# Mutating a nanobody against RsmD

The target is 16S rRNA (guanine(966)-N(2))-methyltransferase RsmD from unclassified Elusimicrobiota.

Target sequence: MKGSSIIGGELRRQRMGTVPKGLNTRPILARIKKSLFDILKARIEGSRFLDLFAGSGSVGLEALSRGSAKVVFVDSNSYCARWIETSLSKIAQHNSAVFKLGETKVMRHDIRGGLGWLHEEFDLIFSGAPYKDEKGHPLAFVQFLLETIQKHSLLAKDGWFIAQHSVRETFKAPEGWDFFRQERYGDTYLSFFRHVQ

Starting nanobody, numbered sequentially: QVQLQESGGGLVQAGGSLRVSCAASGRLSRNWLIAWFRQAPGKEREFLAAMTSSEITQYGDSVRGRFTISRDYAKNSVDLQLDGLRPEDTAVYYCAASEIVGRRDDEELYEYWGQGTQVTVSS

Computed backbone of the complex, before any changes:
């Protein structure tokens, strides 16, 4: 069991502890997270960041460290939500006197029911959805997320939605979306979407 | 209905070059995917290259460095430049298209297929 590390920003090299064994979470690989934030470098400072299927919060914590003005973490798992809250408390205790971090919010919701309960707009939305359900059946969230993000106007005009998903997942981007970038890391894609301009 | 038309095939000597073109008629969505495959007699269909509407490209391992996929905006086509041709490259070359994103080298992903253009490479 490995803990997460923050790669860059004001919190870099802070150790967040080991996620408990048996927690149903798929942590982003360090090299994928590094590549993601290299790509987002020009867009992260001052951003409103949404971390869907947040798990340990590794991606959202990285965004916070790199200067996002607000980070919202969403996960339905109560252990993940508590882990993220504890991580944020440790960060506040050890760092608040040194530098000012953006606003954070942890929301426990089942994303499979849609995002109609979320009433704000984001500049960057990341999804780390699981590839399989509890029974091992393949999941496919990219199409669903594109539809619900669009339906509820969650993405700012110039914002980006980024999905981490299996290379085996298929989707058809709905009208109004521009699928403009994709990076492959073994069996994982990062797929990048924006509004058609 | 989307229809695909390949052109540019023919006979060429080993070491030579050809450009094959894929023109689509009908309406693809904004987020389309076009790929080139080939099939030699008695062999399985082989993935060569693919391009998305945002010009994300992918190449099959056997043709990397020799074949180049590109978009020709004047002809509204997706072209495959075939360089350093060998007799083993002799095949029918097919254009395929999809509006579904997935594994681009998987022929089952592709909804629309052209009739093919013959490329023959002589010694």
């Amino acid at each position: 069991m490995k803990g997460s590390s923050i790669i860059g920003g004001e919190l870099r090299r802070q150790r967040m502890g080991t996620v408990p064994k048996g927690l149903n979470t798929r942590p982003i690989l360090a090299r994928i997270k590094k590549s993601l934030f290299d790509i987002l470098k020009a867009r992260i400072e001052g951003s409103r960041f949404l971390d869907l299927f947040a798990g340990s919060g590794s991606v959202g914590l990285e965004a916070l460290s790199r200067g996002s003005a607000k980070v919202v973490f969403v996960d339905s798992n109560s252990y993940c939500a508590r882990w993220i809250e504890t991580s944020l408390s440790k960060i506040a205790q050890h760092n608040s006197a040194v530098f000012k971090l953006g606003e954070t919010k942890v929301m426990r919701h089942d994303i499979r029911g849609g995002l109609g309960w979320l009433h704000e707009e984001f500049d960057l939305i990341f999804s780390g959805a699981p590839y399989k359900d509890e029974k091992g059946h393949p999941l496919a969230f990219v199409q669903f997320l594109l539809e619900t993000i669009q339906k509820h106007s969650l993405l700012a005009k110039d914002g980006w939605f980024i999905a981490q998903h299996s290379v085996r997942e298929t989707f058809k981007a709905p009208e109004g979306w521009d699928f403009f970038r994709q990076e492959r890391y073994g069996d994982t894609y990062l797929s990048f979407f924006r509004h058609v301009q | 209905q989307v229809q695909l038309q390949e052109s540019g095939g023919g006979l060429v000597q080993a070491g030579g070059s050809l450009r094959v073109s894929c023109a689509a008629s009908g309406r693809l969505s904004r987020n389309w995917l076009i790929a080139w495959f080939r099939q030699a007699p008695g062999k399985e269909r082989e993935f060569l290259a693919a391009m998305t509407s945002s010009e994300i490209t992918q190449y099959g391992d056997s043709v990397r460095g020799r074949f180049t996929i590109s978009r020709d905006y004047a002809k509204n086509s997706v072209d495959l430049q075939l360089d350093g041709l060998r007799p083993e490259d002799t095949a029918v070359y097919y254009c395929a298209a999809s509006e579904i994103v997935g594994r681009r080298d998987d022929e089952e992903l592709y909804e629309y297929w052209g009739q093919g253009t013959q490329v023959t490479v002589s010694s």

All structures and binding effects described here are computed predictions, not measurements.

## Design 1

Q: Binder Asn31, in CDR1, touches target Ala173 and hydrogen-bonds to the backbone of Trp177 and Phe179. What does Asn31Ile do?

A: It causes a large predicted loss. The nanobody cannot be placed reliably, probably because isoleucine's side chain cannot form those bonds. The starting sequence remains the template, the best design so far.

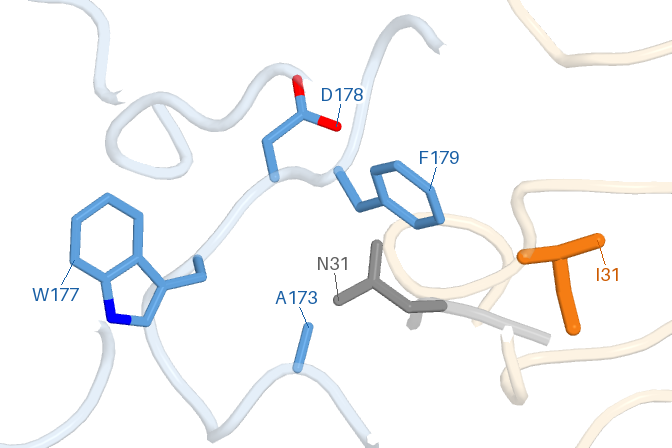
Asn31Ile (old side chain gray, new orange) with target Ala173, Trp177, Asp178 and Phe179 (blue). These views use one predicted model apiece and draw its polar contacts as dashes; the text follows the consensus of the predictions, so the two can differ.

## Design 2

Q: In CDR3, binder Val101 pairs backbones with target Phe171 and rests against Phe171 and Phe179. How does Val101Tyr fare alongside Asn31Thr?

A: The pair gives a predicted loss. Tyr101 preserves valine's contacts, while Thr31 keeps Ala173 but drops the backbone bonds, the likelier cost.

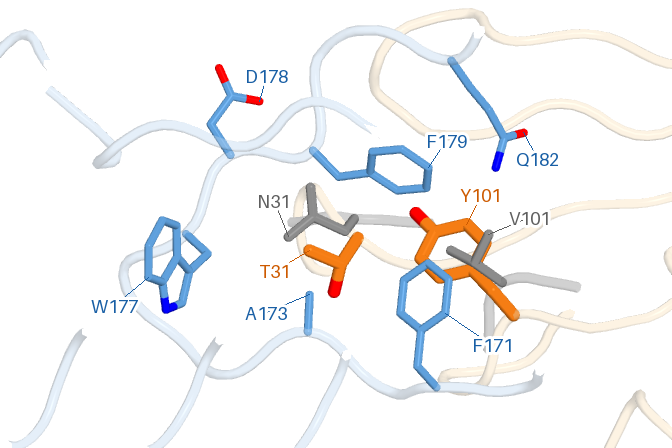
Val101Tyr and Asn31Thr with target Phe171, Ala173, Trp177 and Phe179.

## Design 3

Q: Binder Ile100 lies against target Thr170. What follows from Ile100Val?

A: Predicted binding is essentially unchanged, and the template stays. Valine still reaches Thr170, so the extra methyl group seems dispensable.

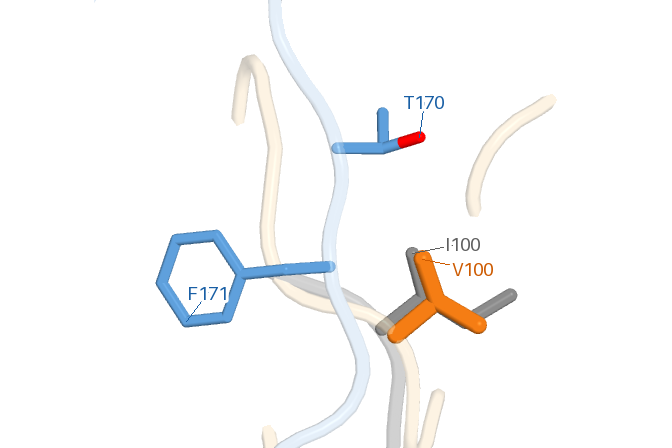
Ile100Val with target Thr170 and Phe171.

## Design 4

Q: Binder Ser54, in CDR2, hydrogen-bonds to target Phe179's backbone and touches Phe180. What about Ser54Ile?

A: The predicted loss is large, with no dependable binding mode. Isoleucine removes the hydroxyl, and its branch near the backbone may prevent compensating contacts.

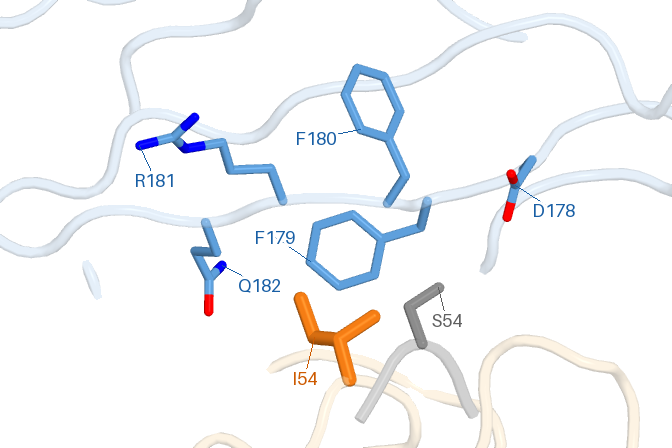
Ser54Ile with target Asp178 through Gln182.

## Design 5

Q: Binder Arg30 forms a salt bridge with target Asp178 and touches Val196, while binder Asn31 bonds to the same strand. What do Arg30Tyr and Asn31Asp do?

A: They bring a large predicted loss and an uncertain placement. Removing a positive charge and adding a negative one near Asp178 is plausibly unfavorable, though neither mutation is isolated.

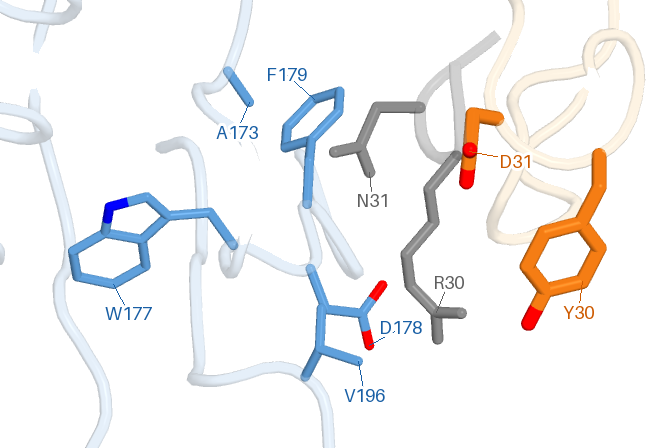
Asn31Asp and Arg30Tyr, overlaid on the template's pose, with target Trp177, Asp178, Phe179 and Val196.

## Design 6

Q: Binder Val101 contacts target Phe171 and Phe179. What does Val101Tyr do alone?

A: It yields a predicted gain and enters the template. The backbone bond and partners persist, and a ring probably fits the phenylalanines better. This points to Asn31Thr as the liability in design 2.

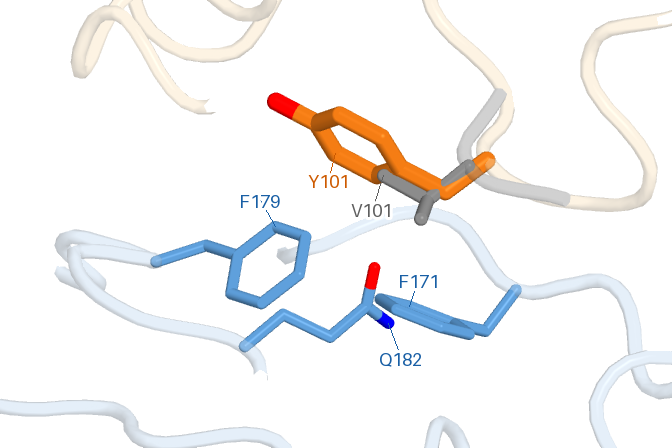
Val101Tyr with target Phe171, Phe179 and Gln182.

## Design 7

Q: Binder Gly102 grazes target Val167, Glu169 and Thr170. How does Gly102Asn fare?

A: A large predicted loss follows, leaving the complex poorly defined. There may be little room beside this target loop, or CDR3 may need glycine's backbone flexibility.

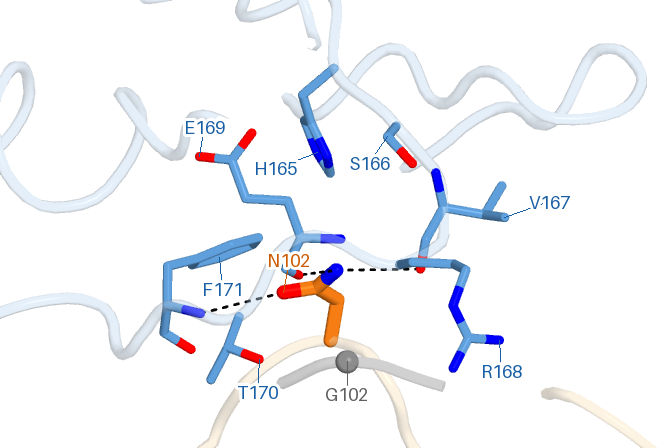
Gly102Asn with target His165 through Phe171.

## Design 8

Q: With Tyr101 in place, binder Ile100 only brushes target Thr170 and Phe171. What does Ile100Val do here?

A: No real change is predicted, so isoleucine stays. Valine makes equally faint contact, suggesting that neither contributes much.

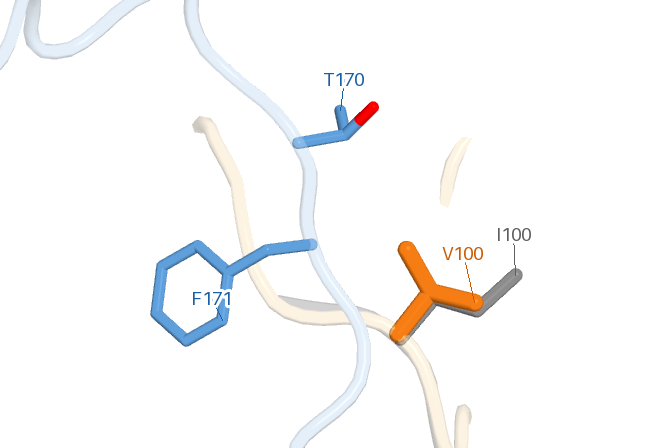
Ile100Val with target Thr170 and Phe171.

## Design 9

Q: Binder Ser54 now hydrogen-bonds to target Asp178 as well as Phe179, and binder Tyr101 meets Phe171 and Phe179. What about Ser54Arg with Tyr101Val?

A: The result is a large predicted loss, without a reliable placement. Valine undoes the earlier gain but allows a defined complex in the starting design, so arginine probably adds harm, perhaps through repulsion from target Arg181.

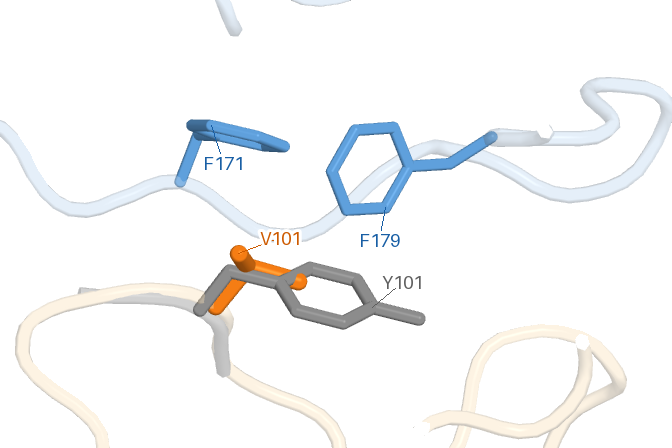
Tyr101Val with target Phe171 and Phe179.

## Design 10

Q: Binder Ser54 bonds to target Asp178 and Phe179, Ile100 skims Thr170 and Phe171, Arg103 touches Arg168, and Arg104 hydrogen-bonds to Gln182 and Tyr189. What do Ser54Asn, Ile100Leu, Arg103Leu and Arg104Phe do together?

A: Predicted binding holds about level, and the template is kept. The hydrogen bonds disappear, although Asn54 still touches target Phe180. Leu100 reaches target Lys172, and Leu103 meets Val167 and Arg168, so nonpolar contact may offset the missing bonds.

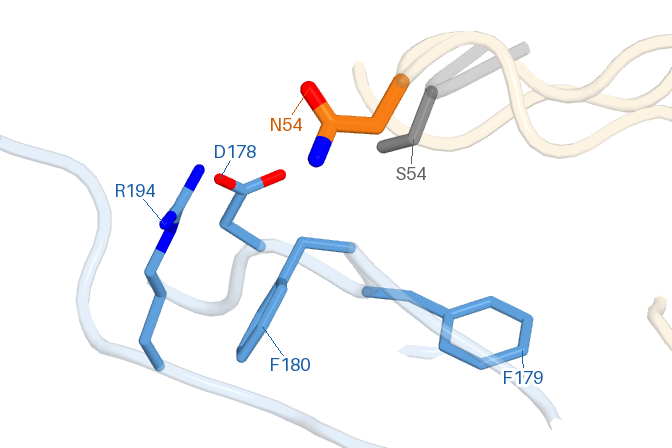
Ser54Asn with target Asp178, Phe179, Phe180 and Arg194.

## Design 11

Q: Binder Arg30 touches target Val196; Ile56 meets Phe179, Arg181 and Gln182; Glu99 forms a salt bridge with Lys172; and Tyr101 contacts Phe171 and Phe179. What follows from Arg30His, Ile56Leu, Glu99Leu and Tyr101Asp?

A: A large loss is predicted, with no trustworthy arrangement to inspect. Placing a charge against phenylalanines and removing the salt bridge are plausible causes, but their effects cannot be separated.

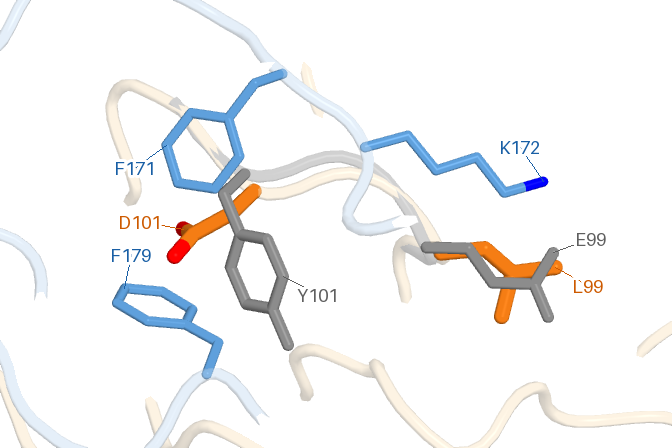
Tyr101Asp and Glu99Leu, overlaid on the template's pose, with target Phe171, Lys172 and Phe179.

## Design 12

Q: Binder Thr57 has no consistent target partner, while Tyr101 sits against target Phe171 and Phe179. How do Thr57Ile and Tyr101Phe fare?

A: They produce a large predicted gain, and both join the template. The contacts do not explain it: Phe101 keeps the same partners, and Ile57 gains none. Shedding the hydroxyl may suit this nonpolar patch, but Ile57 could act indirectly.

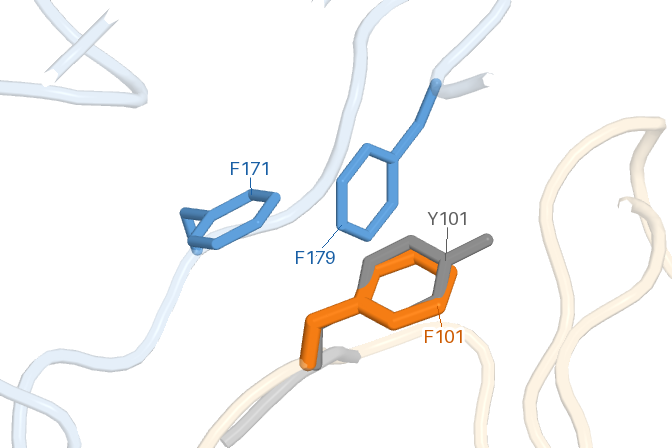
Tyr101Phe with target Phe171 and Phe179.

## Design 13

Q: Binder Gly102 lightly contacts target Val167, Glu169, Thr170 and Tyr189. What does Gly102Trp do?

A: It incurs a large predicted loss. Tryptophan does reach target Arg168 and Thr170, but, as with asparagine, adding a side chain probably disturbs the loop's fit.

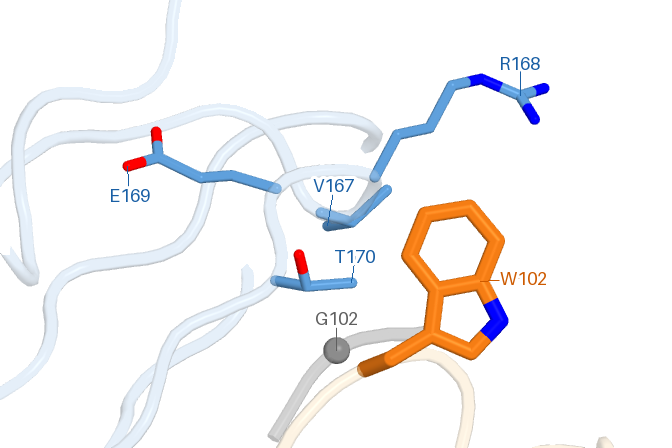
Gly102Trp with target Val167 through Thr170.

## Design 14

Q: Binder Ile100 touches target Thr170, and binder Phe101 meets Phe171 and Phe179. What about Ile100Val with Phe101Tyr?

A: This is a predicted loss. Val100 adds contact with target Lys172, but binder Glu99 loses its salt bridge and Asn31 its bond to Phe179. Since Ile100Val is neutral in earlier designs, the restored hydroxyl is the likelier cause.

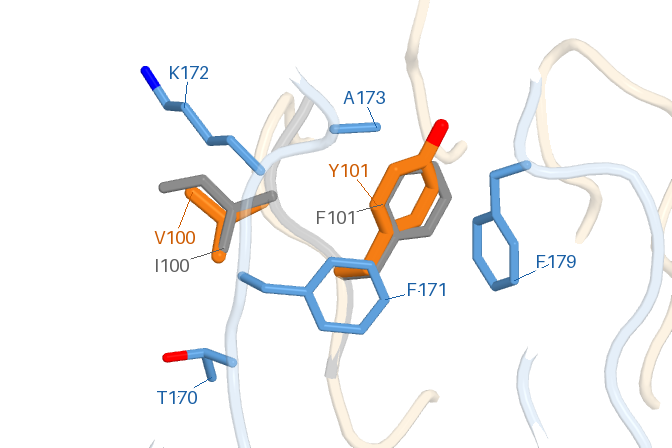
Phe101Tyr and Ile100Val with target Thr170, Phe171, Lys172 and Phe179.

## Design 15

Q: Binder Ser54 bonds to target Phe179 and touches Phe180; Ile56 meets Phe179, Arg181 and Gln182; Ile100 touches Thr170; and Arg103 lies against the like-charged Arg168. What do Ser54Phe, Ile56Val, Ile100Trp and Arg103Met do?

A: Together they give a predicted gain and are carried forward. Phe54 trades the hydrogen bond for contact along target Phe179 through Gln182, while Val56 largely withdraws. Trp100 spans target Gln143, Thr170, Phe171 and Lys172, and Met103 meets Val167 and Arg168. Broader packing and less repulsion probably help, though no single mutation can be credited.

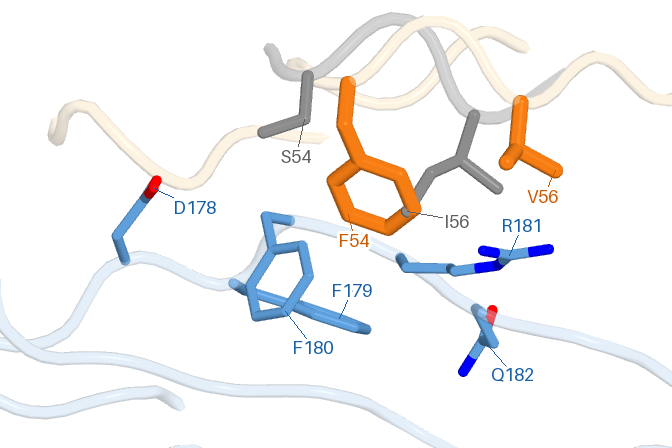
Ser54Phe and Ile56Val with target Asp178 through Gln182.

## What the target wants

Design 15 is the best overall, a large predicted gain over the start. It carries Ser54Phe, Ile56Val, Thr57Ile, Ile100Trp, Val101Phe and Arg103Met.

Final sequence: QVQLQESGGGLVQAGGSLRVSCAASGRLSRNWLIAWFRQAPGKEREFLAAMTSFEVIQYGDSVRGRFTISRDYAKNSVDLQLDGLRPEDTAVYYCAASEWFGMRDDEELYEYWGQGTQVTVSS

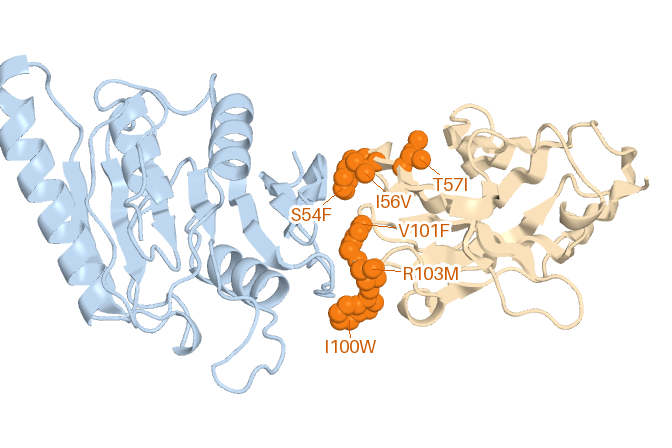
The final complex, with the target pale blue, the binder pale orange and side chains that differ from the start as orange spheres.

The predictions favor an aromatic residue at binder position 101, preferably phenylalanine, against target Phe171 and Phe179, with glycine at 102 and Asn31 bonding to the target's strand backbone. Around these, binder Arg27, Arg30 and Glu99 form modelled salt bridges with target Glu175, Asp178 and Lys172, respectively, though none is tested alone. Aromatics at 54 and 100 and an uncharged side chain at 103 are favored as a group, alongside Val56.

The predictions argue against replacing Asn31 or Gly102 and against isoleucine at 54. Less certainly, since the evidence comes from combined mutations, they also disfavor arginine at 54 and aspartate at 101.